Researcher: The target is dTTP/UTP pyrophosphatase, with this sequence: MASSAPLSSAPGTRPRVILASQSPRRRELLALIGIAHEVRPADVDESVHPDEAPVPHCERLARDKAHTLAVQHPDAVVIGSDTIVVIDGDILGKPGDRAEAIAMITRLSGRTHTVFTAVAVAHGGVTLSGVESVSVTFRPLDAEQIAAYVDTGEPMDKAGAYGIQGFGATNVERIDGDYFAVMGLPLGRMVGLLRDLGFSYAFGPLTVADSGAR

The starting minibinder is: MARIEFDREKKILRIWLDGNELVFEVEKESAEKPREIPNGAGQRVLRLIVKSPSLGDLITLEVVQ

Predicted starting complex, target first:
Amino acid sequence: MASSAPLSSAPGTRPRVILASQSPRRRELLALIGIAHEVRPADVDESVHPDEAPVPHCERLARDKAHTLAVQHPDAVVIGSDTIVVIDGDILGKPGDRAEAIAMITRLSGRTHTVFTAVAVAHGGVTLSGVESVSVTFRPLDAEQIAAYVDTGEPMDKAGAYGIQGFGATNVERIDGDYFAVMGLPLGRMVGLLRDLGFSYAFGPLTVADSGAR
Amino acid sequence: MARIEFDREKKILRIWLDGNELVFEVEKESAEKPREIPNGAGQRVLRLIVKSPSLGDLITLEVVQ
Repeated sequence: MASSAPLSSAPGTRPRVILASQSPRRRELLALIGIAHEVRPADVDESVHPDEAPVPHCERLARDKAHTLAVQHPDAVVIGSDTIVVIDGDILGKPGDRAEAIAMITRLSGRTHTVFTAVAVAHGGVTLSGVESVSVTFRPLDAEQIAAYVDTGEPMDKAGAYGIQGFGATNVERIDGDYFAVMGLPLGRMVGLLRDLGFSYAFGPLTVADSGAR
Repeated sequence: MARIEFDREKKILRIWLDGNELVFEVEKESAEKPREIPNGAGQRVLRLIVKSPSLGDLITLEVVQ
């Protein structure tokens, strides 16, 4: 038995960390704060359950991604996440084509919408999760600006047809909330959940916490 | 594997994991349908809304019983 649980549980050791996402932005955010990690896809059923509201659905997907890999990798702590863009009570997913991307940006133009990003951490049969809510306000955009932005291609793999990083940064007037949640991973909340799960973050690598410490 | 003790009268959940004791104040049990664990052969998951000791707000906790 290689790499047994007692070896990975000793205080001060570095746990194996798996990011259950292939999002380049989420990888960049973990690297930004010095958390070494592996990236693995987590194939989960993303369909909406009967009567499931958008935010509970988002949080369930984050939990399912983290839990699925944590079962397969019992020595690891697994981080899962999911992001939705909501306006008028409607979820804006990834646009299917140019026309849909234009329609989404037109709908967001000059208005405030909400980005919800759920984060889940899983280890040892325990999963903790929470959601960050961020208000994002777009500058008014005319039809030429919208078409030009869509034609960059940046919208096509993103909820709400935009990213706050890159070209889309110029479309955003203001945010109220955690910027990193808009990028796809609420770092402050994530670190809090990791601490609740028995890990320590002191502005360096993640470690297993000492007994009685958080 | 985590070991758990849930004192419903005191609304305290204790979890022993990796040689550590994790303690959560329980706000409520979730009424959502039991979630089947992938490859879990019918294991039950306890889902609770708890106070995060680190964040100070309410979070969701799931634990395999």

Modeller: Every structure and every effect on binding here is computed, not measured.

Researcher: What does Asn20→Arg + Ala41→Asn do to the binder?

Modeller: It is predicted to be advantageous and becomes the running best. Asn20, on the binder's third strand, only brushes the target. The longer arginine lies against target Gly198 and Ala209 and hydrogen-bonds to the Ala209 backbone. Loop position 41 makes no lasting contact either way, and binder Ile37 loses target His67. Arg20 seems the likelier contributor, though the changes are not separated.

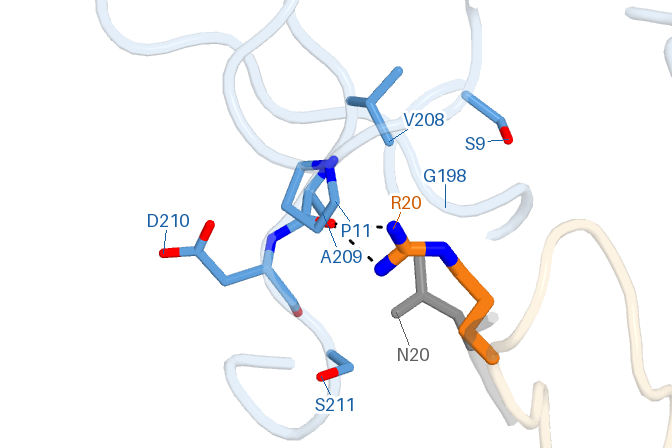
Asn20→Arg near target Gly198 and Ala209, with the old side chain gray, the new one orange and target residues blue. Here and below, any dashes link polar atoms that lie close in one sampled model; the text counts only contacts that most of the models share.

Researcher: Building on that, what about Asp18→Ala + Leu22→Tyr + Arg47→Gly + Val63→Thr?

Modeller: This mutant is predicted to be severely damaging. Alanine cannot keep Asp18's hydrogen bond to target His123, and Thr63 drops the valine's contact with target Val126. Tyr22 still meets target Leu197, while Gly47 removes a positive charge near target Arg63. The binder also shifts, pulling its Phe24 off the target and breaking a hydrogen bond from its Ser54 to target Asp196.

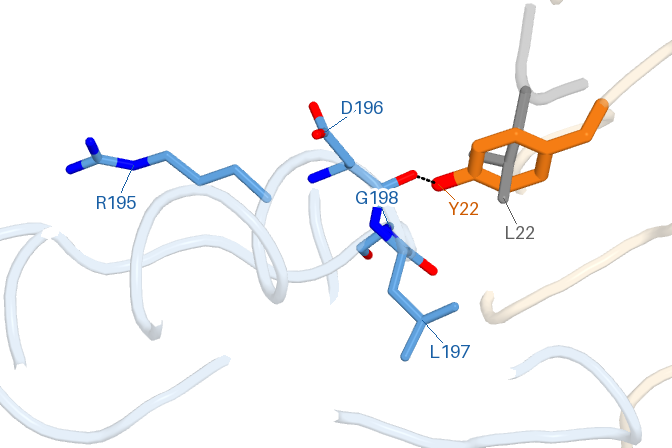
Leu22→Tyr beside target Asp196 and Leu197.

Researcher: How does Met1→Leu + Ser52→Lys + Pro53→Arg + Leu55→Asp fare?

Modeller: The prediction is that it is very damaging, with no reliable placement of the binder. Met1 is peripheral, but in the running best Ser52 hydrogen-bonds to target Asp196, Pro53 rests against that residue, and Leu55 covers target Arg189, Gly192 and Leu193. Long or charged side chains may not suit a loop lying so close to a helix.

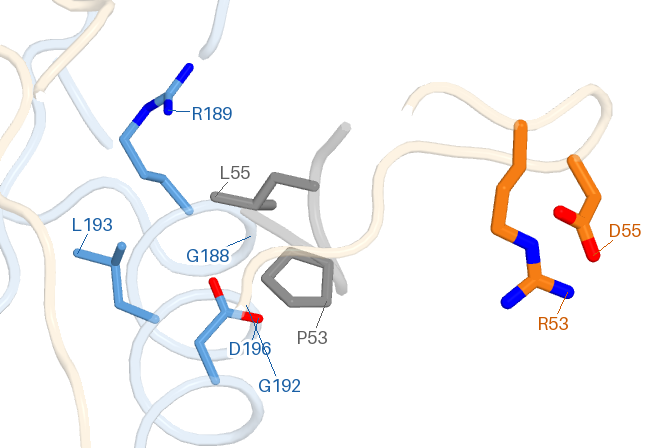
Leu55→Asp and Pro53→Arg near target Arg189, Leu193 and Asp196, with the mutant laid onto the earlier pose.

Researcher: And Ile15→Thr + Leu17→Ile + Leu22→Lys + Leu61→Gln?

Modeller: That too is predicted to be severely damaging, and its bound position is uncertain. In the running best, Ile15 touches target Val126, Leu17 target His123 and Gly124, Leu22 target Leu197, and Leu61 target Leu128. Three of these become polar, which probably spoils a largely hydrophobic contact surface.

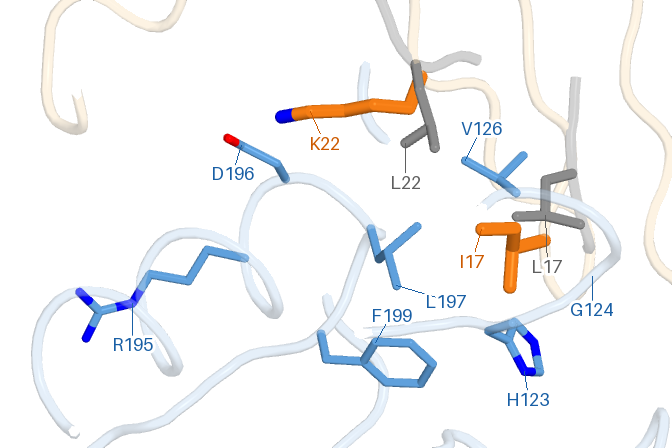
Leu17→Ile and Leu22→Lys near target His123, Val126 and Leu197.

Researcher: What happens with Ala2→Leu + Ile15→Tyr + Leu22→Asn + Glu62→Arg?

Modeller: Heavily damaging is the prediction, again without a trustworthy complex. Glu62 normally forms a salt bridge with target Arg63, so arginine would bring like charges together. Asn22 offers target Leu197 a polar partner, while the contacts of Ala2 with target Gly124 and Ile15 with target Val126 must accommodate larger residues. Any of these could contribute.

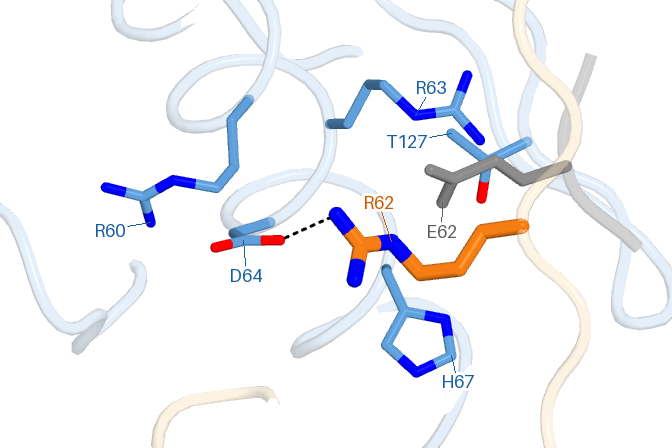
Glu62→Arg near target Arg60, Arg63 and His67.

Researcher: What about Ala2→Met + Arg20→Lys + Phe24→Val + Glu62→Arg?

Modeller: It is predicted to be severely damaging, and no dependable pose emerges. Besides repeating the charge reversal and enlarging Ala2, it removes the aromatic ring that spans target Leu128 and Asp196. Lysine keeps Arg20's charge, but whether it could keep the hydrogen bond is unknown.

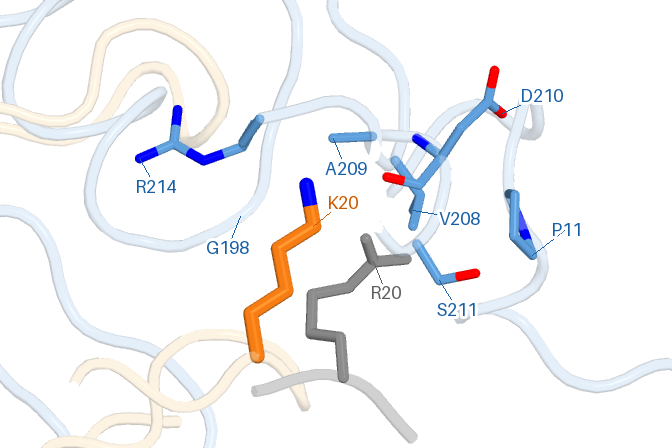
Arg20→Lys near target Gly198 and Ala209, with the mutant laid onto the earlier pose.

Researcher: How about Ala2→Thr + Thr60→Leu + Glu62→Ile + Val63→Leu?

Modeller: This one is predicted to be damaging. Binder positions 60 and 62, on the sixth strand, keep their backbone hydrogen bonds to target Ser129 and Thr127. Their nonpolar replacements, however, give up Thr60's hydrogen bond to target Glu59 and Glu62's salt bridge, which may explain the decline. Thr2 still bonds to target Gly124, and Leu63 still meets target Val126.

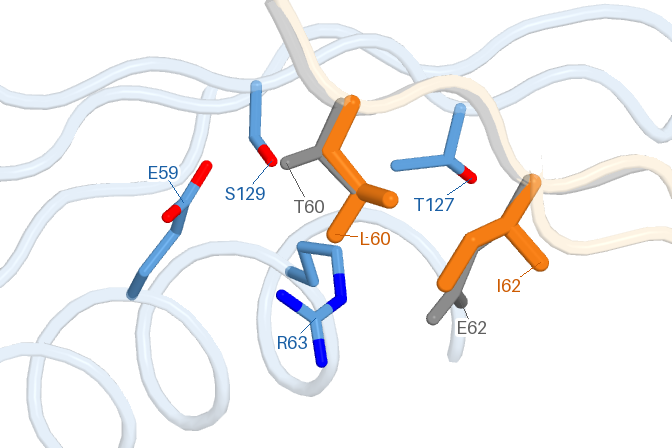
Thr60→Leu and Glu62→Ile near target Glu59, Arg63, Thr127 and Ser129.

Researcher: What does Arg47→Glu + Glu62→Gln do?

Modeller: The pair is predicted to be tolerated, with essentially no change, so the running best stands. Gln62 keeps the backbone pairing but loses the salt bridge to target Arg63. Meanwhile Glu47, on the fifth strand, turns a like-charge encounter with that arginine into a new salt bridge. The two effects may cancel.

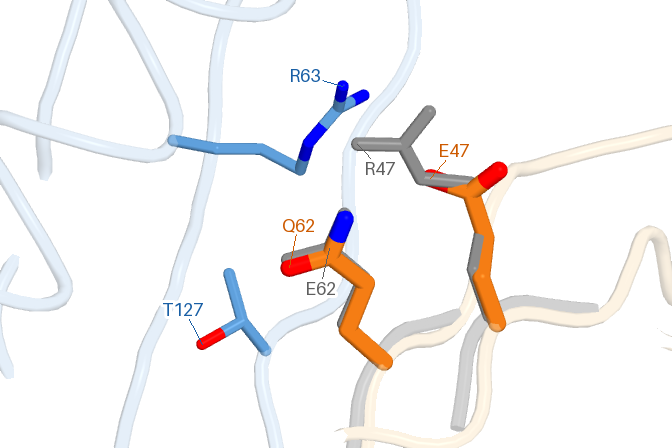
Glu62→Gln and Arg47→Glu near target Arg63 and Thr127.

Researcher: And Ala2→Glu + Leu55→Phe + Ile59→Ala + Glu62→Met?

Modeller: These are predicted to be damaging together. Phe55 retains the leucine's partners, but Ala59 hardly reaches target Leu128 and Leu193, which the isoleucine covers. Glu2 loses the backbone bond to target Gly124, and Met62 trades its salt bridge for packing on target His67 and Thr127. Binder Glu32 picks up target Arg63, apparently without making up for the losses.

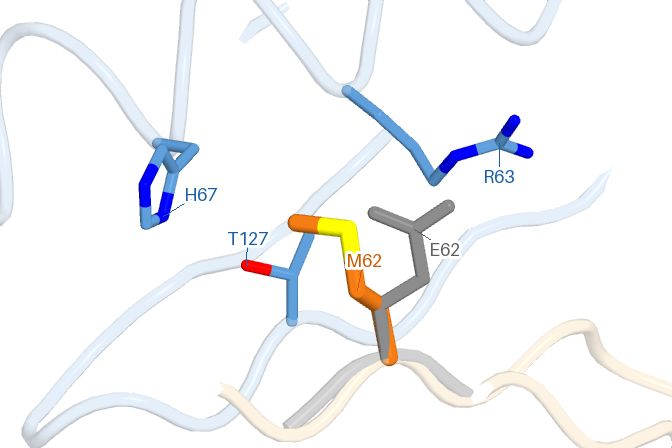
Glu62→Met near target Arg63, His67 and Thr127.

Researcher: What is the outcome for Leu22→Glu + Arg47→Leu?

Modeller: It is predicted to be severely damaging. Neither new side chain holds a contact with the target. Glu22 abandons target Leu197, and binder Pro53 and Ser54 lose interactions with target Asp196. Since Leu47 removes an apparent repulsion, I suspect the charge placed at hydrophobic position 22, though that change is not isolated.

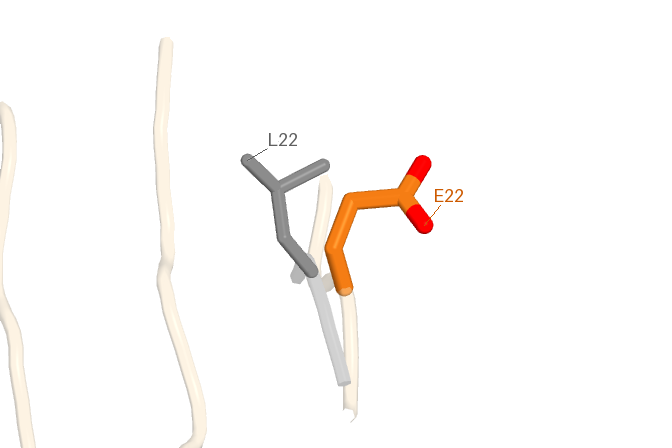
Leu22→Glu, with the old binder laid onto the new pose and no target residue close enough to draw.

Researcher: What about Ile37→Tyr + Pro38→Lys + Gly40→Val + Arg47→Gln?

Modeller: This mutant is predicted to be advantageous, and all four changes enter the running best. Val40 gives its loop a side chain that rests on target Asp64, and neutral Gln47 ends the like-charge pairing with target Arg63. Tyr37 only grazes the target, and Lys38 makes no lasting contact. The previously idle binder Asn41 now hydrogen-bonds to the backbone of target His67 and touches target Val71. Binder Leu17 gains target Val126 as binder Val63 loses it. A better-seated loop and less repulsion are both plausible reasons.

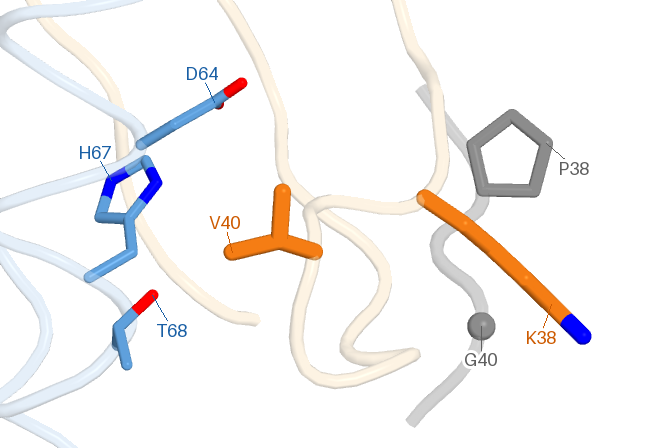
Gly40→Val and Pro38→Lys near target Asp64, His67 and Thr68, with the old binder laid onto the new pose.

Researcher: From there, how does Tyr37→Asn + Val64→Ile fare?

Modeller: The prediction is that it is damaging. Ile64 packs and pairs with target Gly125 just as valine does. Asn37 gives up the tyrosine's faint contacts with target Arg63 and His67, and binder Leu17 leaves target Val126, while binder Ala2 gains a backbone bond. These small differences do not clearly explain the result.

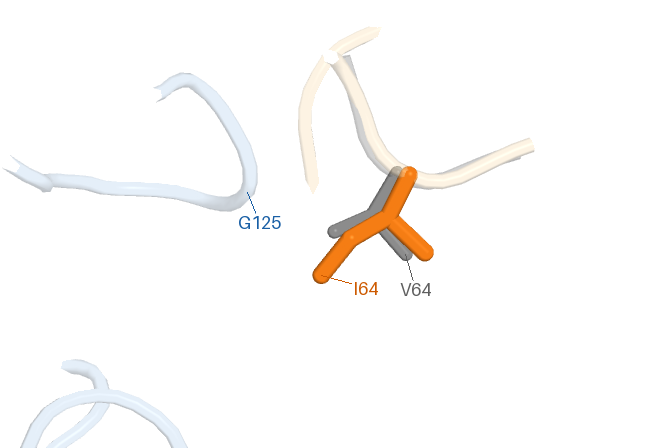
Val64→Ile beside target Gly125.

Researcher: And Ile15→Tyr + Thr60→Asn?

Modeller: They are predicted to be damaging. Tyr15 stays on target Val126 and adds a hydrogen bond to the backbone of target Gly124, but binder Leu17 loses all its packing, perhaps displaced by the ring. Asn60 keeps the backbone bond to target Ser129 yet, despite being polar, misses threonine's hydrogen bond to target Glu59.

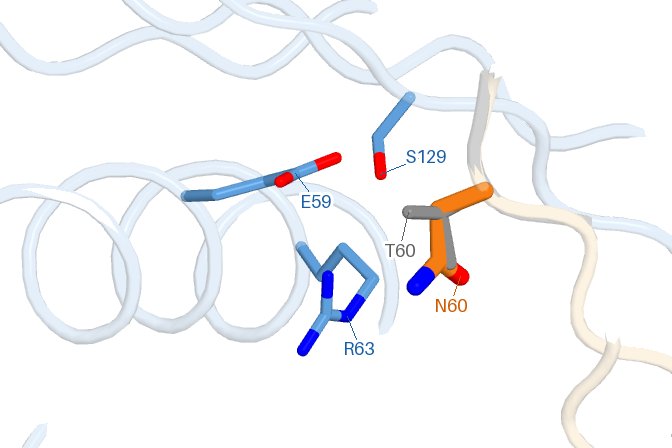
Thr60→Asn near target Glu59, Arg63 and Ser129.

Researcher: What does Ser52→Arg + Thr60→Ser do?

Modeller: It is predicted to be very damaging. Arg52 replaces serine's hydrogen bond to target Asp196 with a salt bridge, but also comes close to positively charged target Arg189. Ser60 switches its hydrogen bond from target Glu59 to target Arg63. Binder Leu17, Arg20 and Ser54 each lose an interaction, suggesting that the new salt bridge comes with a poorer overall fit.

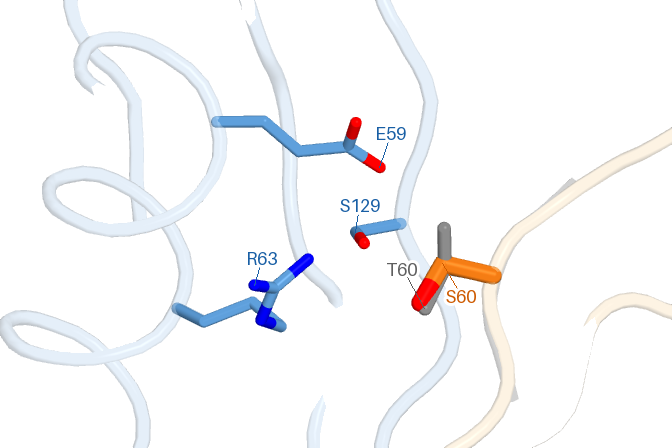
Thr60→Ser near target Glu59, Arg63 and Ser129.

Researcher: How about Phe24→Gln + Glu62→Ala?

Modeller: Severely damaging is the predicted outcome. Gln24 leaves target Leu128 and scarcely meets target Asp196. Ala62 loses the salt bridge to target Arg63, a hydrogen bond to target His67 and even the backbone bond to target Thr127. The binder's Val40 and Asn41 lose contacts too, so the interface seems to loosen on both flanks.

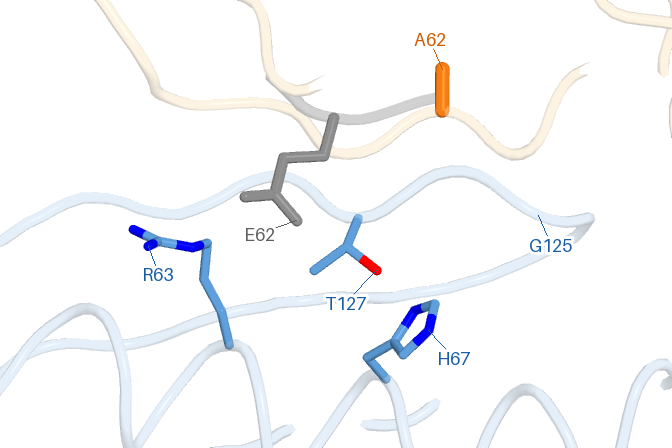
Glu62→Ala near target Arg63, His67, Gly125 and Thr127.

Researcher: What happens with Asn39→Gln + Leu61→Phe?

Modeller: This pair is predicted to be heavily damaging. Gln39 loses only a glancing contact with target His67. Phe61 keeps target Leu128 and extends onto target Val126, but binder Ile15 and Leu17 both come off that valine, and binder Asp18 leaves target Ser9. The larger ring may crowd out its neighbours.

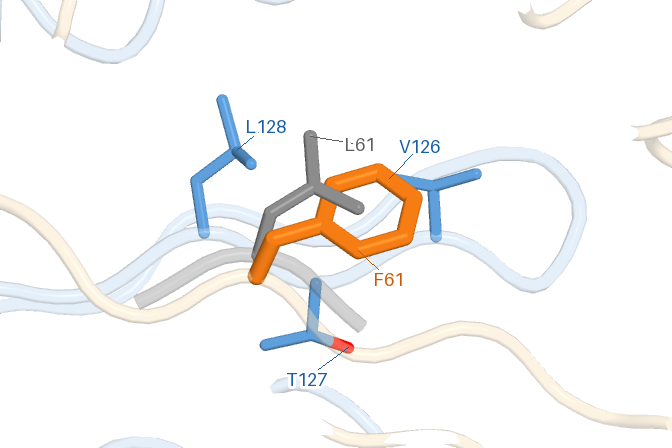
Leu61→Phe against target Val126, Thr127 and Leu128.

Researcher: And Asn39→Leu + Val40→Tyr + Ser54→Gln + Asp57→Phe?

Modeller: The mutant is predicted to be severely damaging. Leu39 gains packing on target His67, but Tyr40 leaves target Asp64 and just skims target Asp45. Gln54 touches target Asp196 without serine's two hydrogen bonds, and Phe57 forfeits the salt bridge to target Arg189. Binder Leu17, Arg20 and Phe24 also lose interactions. Added bulk apparently cannot replace these polar contacts.

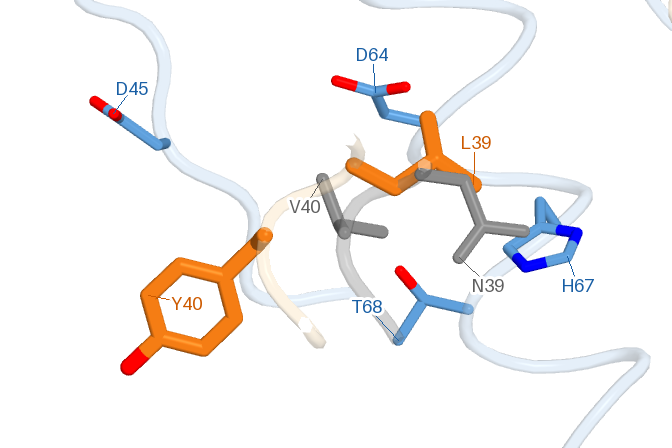
Val40→Tyr and Asn39→Leu near target Asp45, Asp64 and His67.

Researcher: Which design is best overall?

Modeller: The one carrying Asn20→Arg + Ile37→Tyr + Pro38→Lys + Gly40→Val + Ala41→Asn + Arg47→Gln. It has a confidently modelled interface and is predicted to bind far better than the start.

Its sequence is: MARIEFDREKKILRIWLDGRELVFEVEKESAEKPREYKNVNGQRVLQLIVKSPSLGDLITLEVVQ

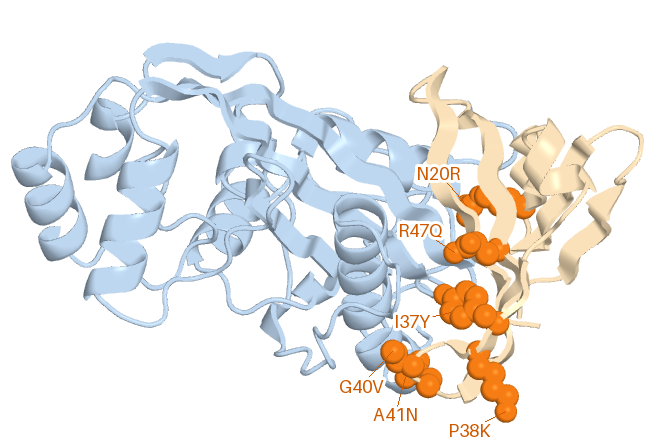
The whole final complex, with the target pale blue, the binder pale orange and side chains that differ from the start as orange spheres.

Researcher: What does this target want from a binder?

Modeller: The predictions favor a strand that pairs its backbone, at binder positions 60, 62 and 64, with target Ser129, Thr127 and Gly125. Beside it, binder Ile15, Leu17, Leu22, Phe24, Leu55, Ile59 and Leu61 form a hydrophobic face over target Val126, Leu128, Leu193 and Leu197.

Around that face, they favor well-matched polar groups: binder Ser52 and Ser54 for target Asp196, Asp57 for target Arg189, Thr60 for target Glu59, Asp18 for target His123, and an acid such as Glu62 for target Arg63. The improved designs add Arg20 reaching the target's Ala209 backbone, then a neutral residue at 47 and the Val40 and Asn41 loop seated on the target helix bearing His67.

They disfavor polar or charged residues in the hydrophobic face, especially at 22 and 24, larger rings at 15 and 61, long side chains at 52 and 54, and positive charge facing target Arg63 or Arg189. Because every mutant combines changes, these preferences for individual positions remain inferences.